The starting design is a 63-residue minibinder with three helices, the first two of which lie against a largely hydrophobic surface of its target, an ArnR1-like winged helix-turn-helix domain-containing protein from Sulfolobaceae.

Target sequence: MRRNTNPLRCEHVFKLLISLSSSPKAITELQLETRISPAAFYNTVIPSLKELELVEETYEQGKHNSVKRIIKITEKGRKLIETLMEIWSTAIIE

Starting binder: SEERKVELLKKLISQFPPEEYEFVASLVRSLMEKSGKPKPSNVEVIDSSLDEIISELLKSANQ

Here is the predicted structure of the unmutated complex.
Amino acid sequence: MRRNTNPLRCEHVFKLLISLSSSPKAITELQLETRISPAAFYNTVIPSLKELELVEETYEQGKHNSVKRIIKITEKGRKLIETLMEIWSTAIIE
Amino acid sequence: SEERKVELLKKLISQFPPEEYEFVASLVRSLMEKSGKPKPSNVEVIDSSLDEIISELLKSANQ
Repeated sequence: MRRNTNPLRCEHVFKLLISLSSSPKAITELQLETRISPAAFYNTVIPSLKELELVEETYEQGKHNSVKRIIKITEKGRKLIETLMEIWSTAIIE
Repeated sequence: SEERKVELLKKLISQFPPEEYEFVASLVRSLMEKSGKPKPSNVEVIDSSLDEIISELLKSANQ
């Protein structure tokens, strides 16, 4: 297995968790929406967030036996991003 | 209000395993930095409180 040399950037964590807090998304749709480079997204961001248990990957059976890779936020990930947004709100106001 | 910020930080960080405390803290620090504001007073208070919170939580976790 190739060693992952790309660092996990905090901005990527924010982008993924914010996007997924509204709905689960197909992994390809998520990559395009977040505008993270394919290398960083597939080799660093998704694997790191899965290892941290902030997101999970599931498979949805589409029409005619097709399979879609779906990324969804976990309860842990939701608590993280919701609290970060609350801290942000409080810090800005004060 | 600083008390409210500390309470939120404790609540957040305590929900994660101890090996992830510094990761969560790095997200909070990054969020404050990316606000684009040159005013560091809120960031400085949050930053110093993070070190204290992590220290306190690690003692409670008792290796």

The binder's first helix runs along the target's C-terminal helix, from Leu80 to Thr90. Its second helix stretches from target Leu52 and Leu54, past Cys10, Val13 and Phe14, to Trp88 and Ala91. Salt bridges join binder Lys5 to target Glu94 and binder Glu20 to target Lys76.

All structures here are predictions, and every effect on binding is computed from them rather than measured. Each variant is compared with the reference, the best design up to that point.

## Variant 1: F16L

Binder Phe16, in the loop between the first two helices, rests against target Lys76 and Leu80. Changing it to leucine is predicted to be severely damaging. The variant has no reliable placement on the target, so its contacts cannot be read. Leucine is also hydrophobic, which suggests that this property alone is not enough here.

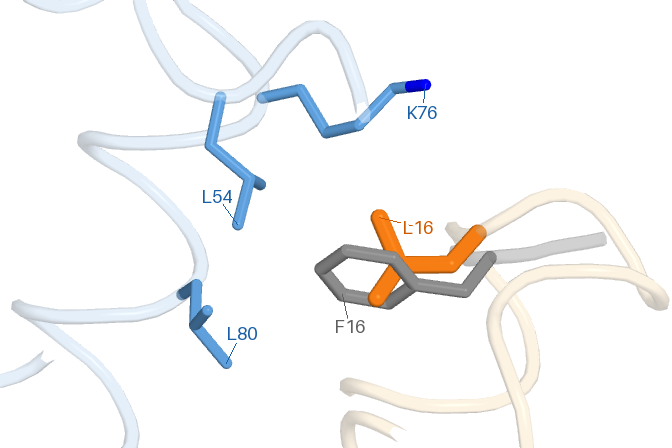
F16L beside target Leu54, Lys76 and Leu80, with the old side chain in gray, the new one in orange and target residues in blue. Only one of the repeated predictions is pictured each time, with dashes for its possible hydrogen bonds; the text follows the consensus of the predictions, so the two can differ.

## Variant 2: K34R

On the binder's second helix, Lys34 only grazes target Glu11 and Trp88. With arginine in its place, predicted affinity is about the same. Arg34 lies against target Phe14, while the salt bridge from binder Lys5 to target Glu94 disappears. The gain and loss may cancel, and the mutation is not kept.

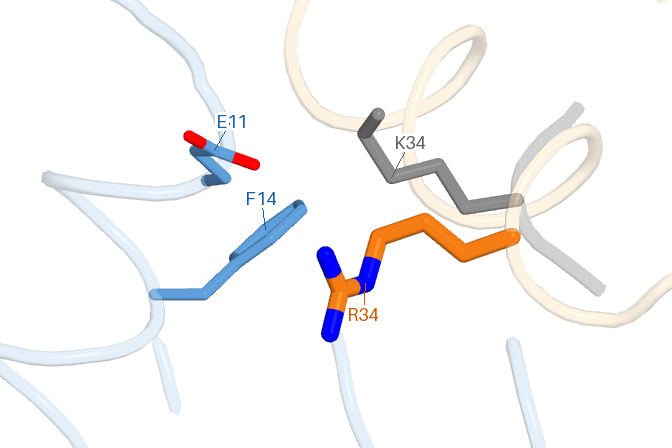
K34R with target Glu11 and Phe14.

## Variant 3: L31I

Leu31 of the binder's second helix sits among target Phe14, Leu84 and Trp88. Its isomer isoleucine is predicted to be tolerated, with no real gain. Ile31 meets the same residues, so this hydrophobic patch seems to accept either branching pattern. The reference keeps leucine.

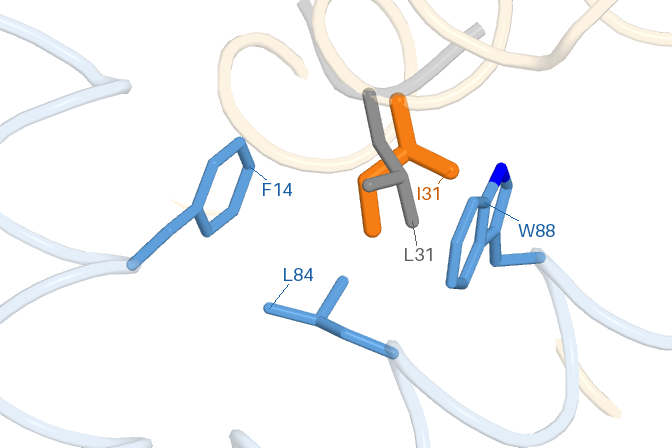
L31I among target Phe14, Leu84 and Trp88.

## Variant 4: I46W

Binder Ile46, on the third helix, has no consistent contact with the target. Enlarging it to tryptophan leaves predicted binding essentially unchanged. Trp46 reaches target Ile87, and binder Phe23 picks up target Leu8, but binder Leu9 loses its own contact with Ile87. The tryptophan may simply take over a job already being done.

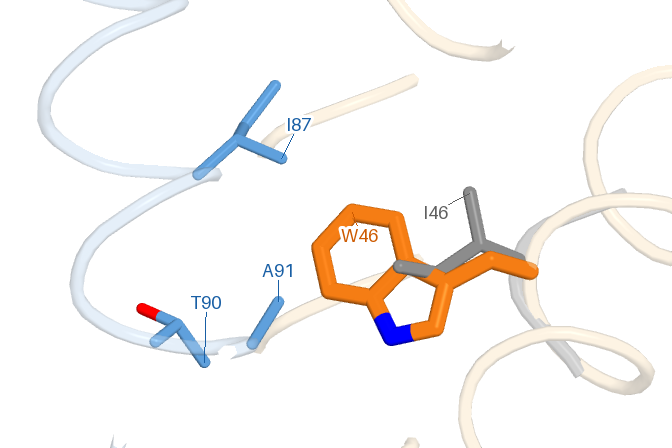
I46W with target Ile87, Thr90 and Ala91.

## Variant 5: F16Q

Here polar glutamine replaces the binder's Phe16, whose ring lies against target Lys76 and Leu80. The modelled interface deteriorates sharply. As with leucine, no dependable bound arrangement emerges. A plausible reading is that an amide makes a poor cover for Leu80 and the hydrocarbon stem of Lys76.

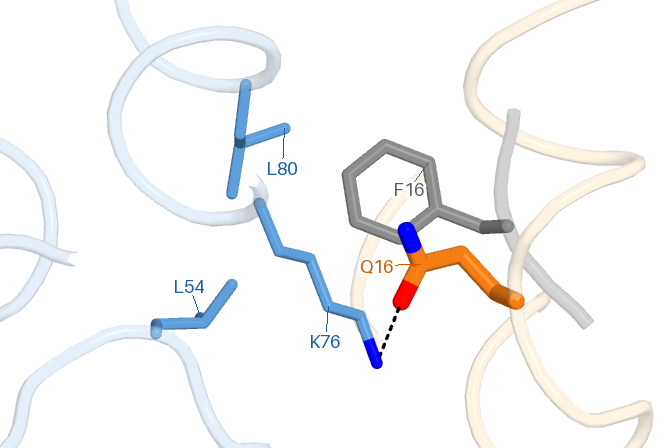
F16Q with target Leu54, Lys76 and Leu80.

## Variant 6: S26M

Ser26, on the binder's second helix, just brushes target Cys10. Methionine is predicted to be tolerated there. The longer side chain makes fuller contact with Cys10, but that apparently adds too little to matter, and the starting design remains the reference.

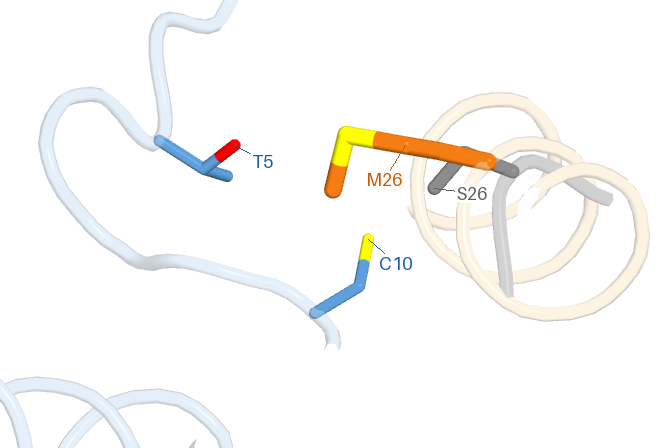
S26M with target Thr5 and Cys10.

## Variant 7: S30H

One helical turn further along, binder Ser30 touches target Cys10 and Phe14. When it becomes histidine, predicted affinity is higher. His30 has the same partners, and elsewhere binder Met32 loses contact with target Ala91, so the contacts alone do not explain the gain. The imidazole ring may cover Cys10 and Phe14 more fully than a small serine can. S30H is carried forward as the new reference.

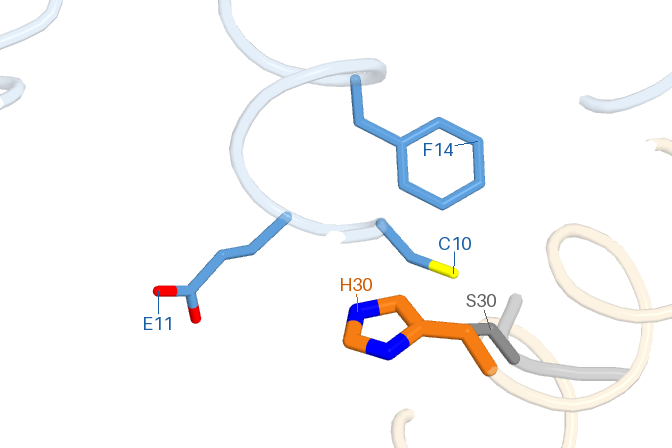
S30H with target Cys10, Glu11 and Phe14.

## Variant 8: F16H

In the new reference, binder Phe16 still leans on target Lys76 and Leu80. Exchanging it for histidine makes little difference to predicted binding. His16 keeps the contact with Lys76 but not Leu80, and the backbone of binder Leu31 gains a hydrogen bond to target Trp88. A flat ring may preserve enough of phenylalanine's shape to serve, despite being more polar. The mutation is not adopted.

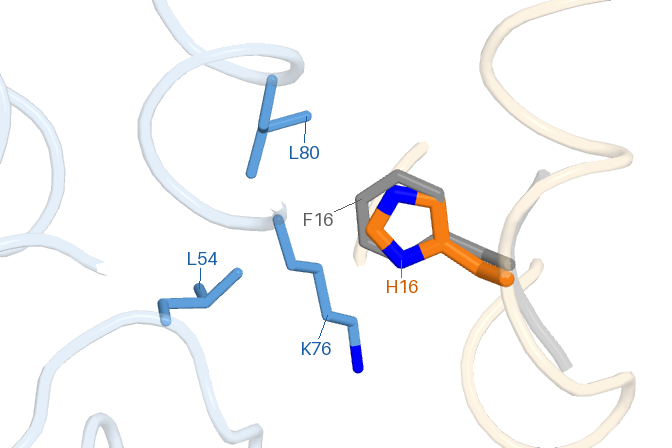
F16H with target Leu54, Lys76 and Leu80.

## Variant 9: F16Q with His30 present

Glutamine again replaces binder Phe16 next to target Lys76 and Leu80, this time in the design carrying S30H. Predicted binding is far weaker, and the binder cannot be placed with confidence. Since histidine is tolerated in this same background, polarity alone is unlikely to be the problem. The shape of the side chain probably matters too.

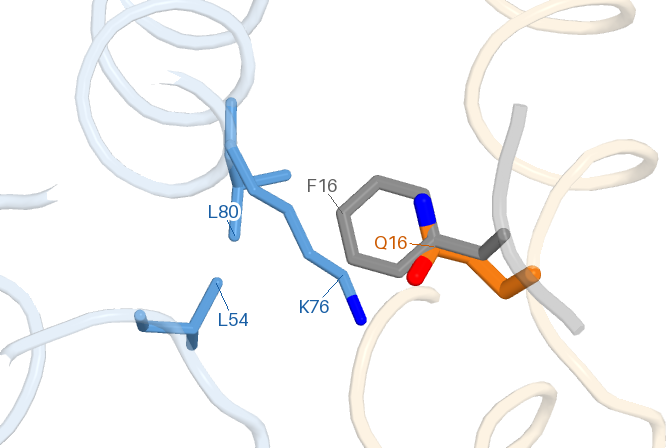
F16Q shown with Leu54, Lys76 and Leu80 of the target.

## Variant 10: L8I

The binder's Leu8, on the first helix, contacts target Ile87 in the reference. With isoleucine here, the modelled interface holds steady. Ile8 also meets Ile87, suggesting that an aliphatic side chain of the same size does the same work. Leucine stays.

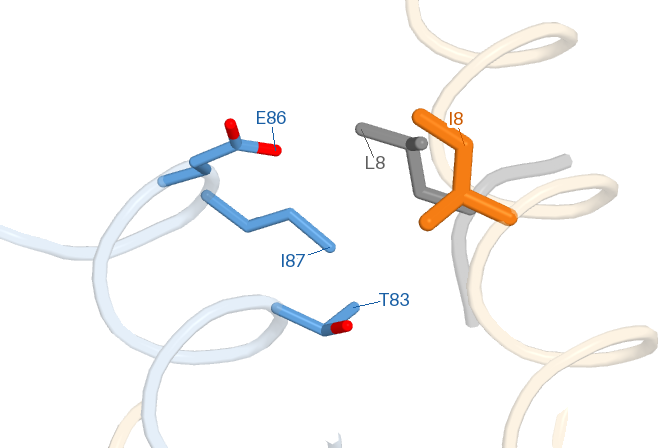
L8I with target Thr83, Glu86 and Ile87.

## Variant 11: L8W

This mutation puts tryptophan where binder Leu8 meets target Ile87. Predicted affinity is lower. Trp8 lies against target Glu86 and Thr90 and no longer against Ile87. The large indole seems not to fit the leucine's spot, and trades a hydrophobic partner for more polar ones.

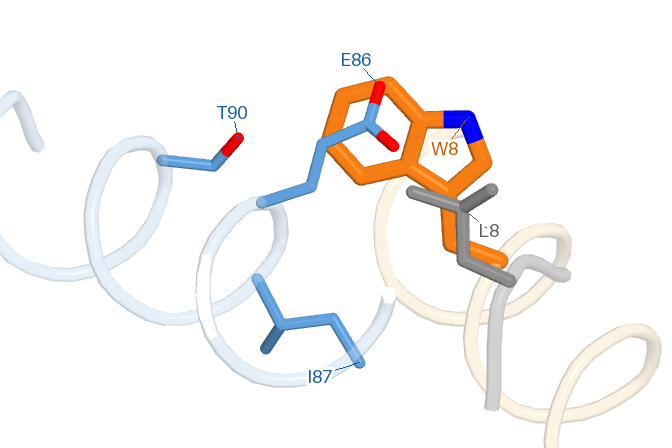
L8W with target Glu86, Ile87 and Thr90.

## Variant 12: F23V

From the binder's second helix, Phe23 reaches into a cluster formed by target Val13, Leu52 and Leu54. Shrinking it to valine is predicted to be highly damaging. The resulting complex is too uncertain to interpret. Valine is probably too short to fill the space, and it is also less favorable in a helix.

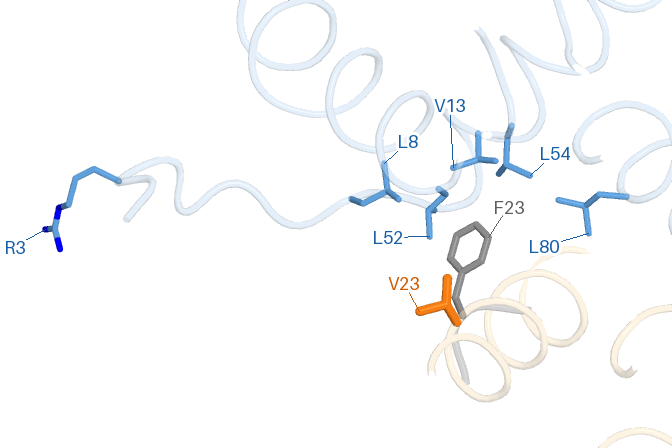
F23V with target Arg3, Leu8, Val13, Leu52, Leu54 and Leu80.

## Variant 13: L27K

Binder Leu27 lies in the middle of the second helix, surrounded by target Cys10, Val13, Phe14, Leu80 and Leu84. With lysine there, predicted affinity is far lower, and no convincing binding mode is found. Keeping the original arrangement would likely mean burying a positive charge in a nonpolar pocket, with nothing to make up for the water it sheds.

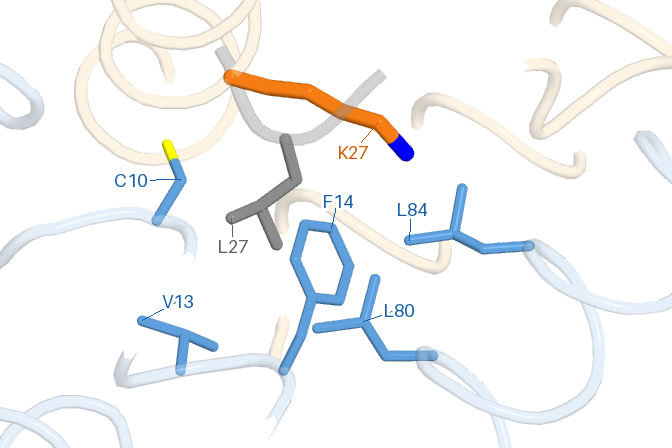
L27K laid onto the earlier design's pose, with target Cys10, Val13, Phe14, Leu80 and Leu84.

## Variant 14: L8F

Back on the first helix, phenylalanine replaces binder Leu8 and its contact with target Ile87. The modelled interface deteriorates. Phe8 itself touches target Thr83, Glu86 and Ile87, but binder Leu9 loses Ile87, and binder Leu12 loses target Leu80 and Leu84. As with tryptophan, bulk is the likely trouble: the ring may prop its neighbors away from the target.

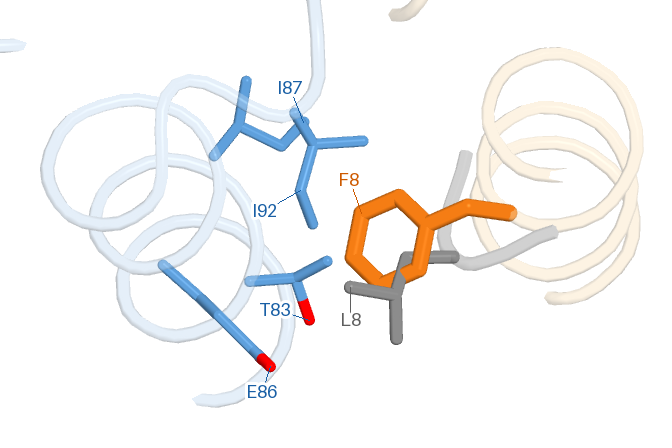
L8F with target Thr83, Glu86, Ile87 and Ile92.

## Variant 15: V28A

Val28, on the binder's second helix, makes only glancing contact with target Leu84 and Trp88. Trimming it to alanine is predicted to be tolerated. Ala28 still skims Leu84, and binder Val24 now meets target Leu80. The extra methyl groups of Val28 appear to contribute little, though removing them brings no benefit, and the reference is unchanged.

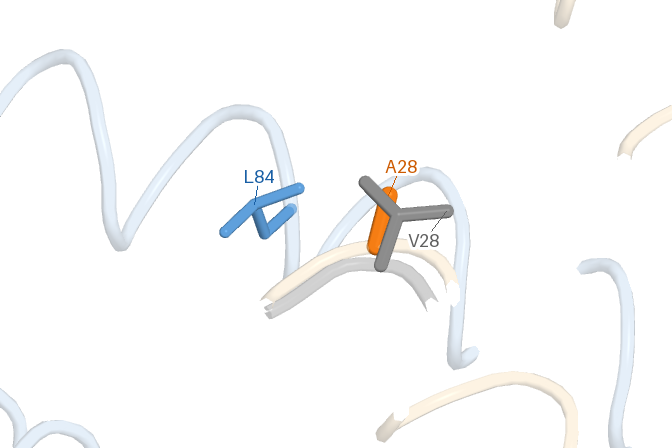
V28A with target Leu84.

## Variant 16: L27Y

Tyrosine takes the place of binder Leu27 in the pocket lined by target Cys10, Val13, Phe14, Leu80 and Leu84. Predicted binding is much weaker, with no trustworthy position for the binder. The ring is probably too large for the site, and its hydroxyl would be hard to satisfy in such nonpolar surroundings.

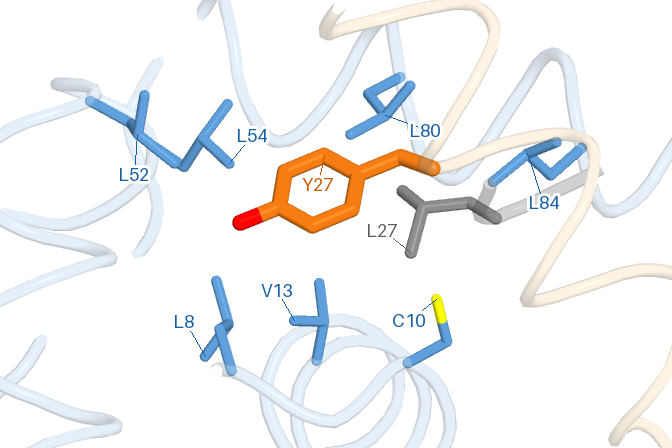
L27Y with target Leu8, Cys10, Val13, Leu52, Leu54, Leu80 and Leu84.

## Variant 17: L27F

Binder Leu27 now becomes phenylalanine, amid the same target residues: Cys10, Val13, Phe14, Leu80 and Leu84. This is predicted to be very damaging. Yet Phe27 keeps all those partners, while target Glu11 gains a backbone hydrogen bond from binder His30 and a salt bridge with binder Lys34. These contacts do not account for the result. Together with lysine and tyrosine, it suggests that the pocket needs leucine's size and shape as well as its hydrophobicity.

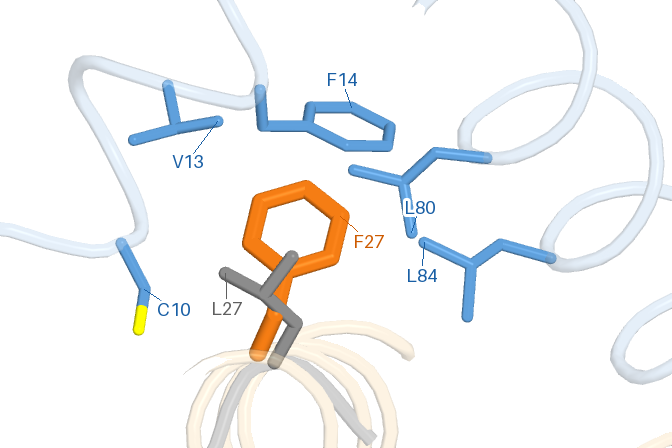
L27F with target Cys10, Val13, Phe14, Leu80 and Leu84.

## Variant 18: K5I

Binder Lys5, early in the first helix, pairs with target Glu94 in the starting design but lies against target Ile87 in the current reference. On changing it to isoleucine, the modelled interface improves greatly.

Ile5 rests on target Thr90, and new contacts appear elsewhere: binder Leu31 with target Met85, binder Lys37 with target Ile92, and binder Pro38 with target Ala91. A compact nonpolar side chain may suit the methyl group of Thr90 better than a flexible, charged one, and let the loop after the second helix settle closer to the target. S30H/K5I becomes the reference.

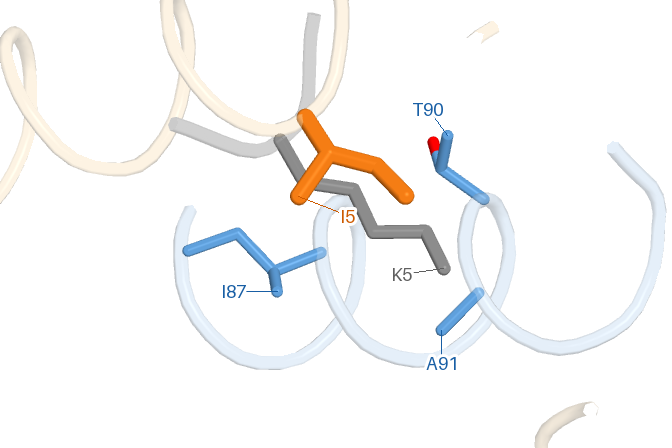
K5I with target Ile87, Thr90 and Ala91.

## Variant 19: F16M

In the S30H/K5I background, methionine replaces binder Phe16 against target Lys76 and Leu80. Predicted affinity is roughly unchanged, so phenylalanine stays. Met16 retains only Lys76. Binder Lys11 gains a contact with target Thr83, binder Gln15 forms a hydrogen bond to that same residue, and target Leu80 trades binder Leu27 for Val24. Flexible methionine may adapt where leucine and glutamine do not, although the different background could also be cushioning the change.

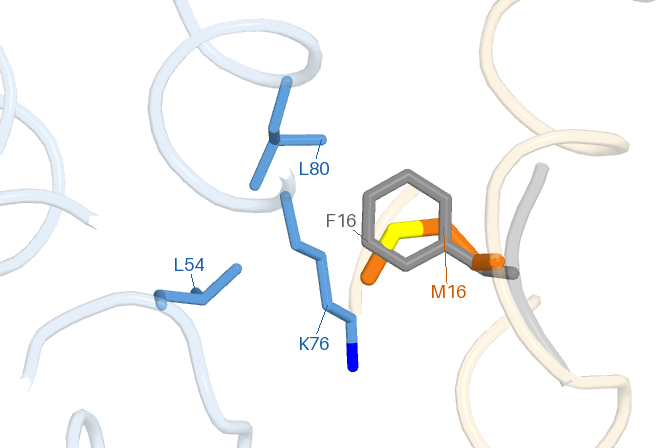
F16M with target Leu54, Lys76 and Leu80.

## The best design

The best design overall is S30H/K5I, with far stronger predicted binding than the start and a confidently modelled interface.

Final binder: SEERIVELLKKLISQFPPEEYEFVASLVRHLMEKSGKPKPSNVEVIDSSLDEIISELLKSANQ

The original hydrophobic contacts are largely retained, and the interface now extends further around the target's C-terminus. Binder Arg4 forms salt bridges with target Glu86 and Glu94, and the backbone of binder Ser1 hydrogen-bonds to Glu94. Binder Lys39 makes hydrogen bonds to the target backbone at Ala91 and Ile93, as binder Asn42 does at Ala91 and Glu94. Another hydrogen bond links binder Ser35 to target Trp88.

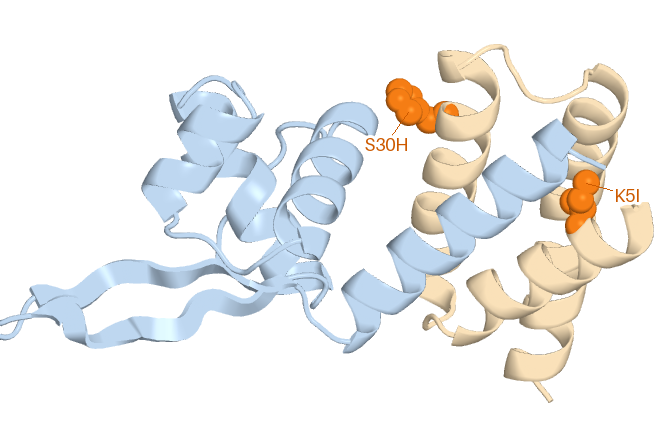
The final complex, with the target in pale blue, the binder in pale orange and the side chains changed by S30H/K5I as orange spheres.

## What this target wants

The predictions favor a closely fitted hydrophobic core on the binder's second helix: leucine at 27 in the pocket between target Val13, Phe14, Leu80 and Leu84, and phenylalanine at 23 against target Leu52 and Leu54. Binder positions 8 and 31 take either leucine or isoleucine. At loop position 16, phenylalanine is the dependable choice, with histidine and methionine each tolerated in the background where it was tried.

The predicted gains lie beside this core, with histidine at binder position 30 over target Cys10 and Phe14, and isoleucine at 5 against target Thr90. The larger side chains tried at binder positions 26, 34 and 46 add local contacts without a predicted benefit.

The models disfavor lysine or an aromatic ring at binder position 27, a side chain as small as valine at 23, bulky aromatics at 8, and leucine or glutamine at 16. Across this surface, they favor a side chain that fits its site over one that merely touches more of the target.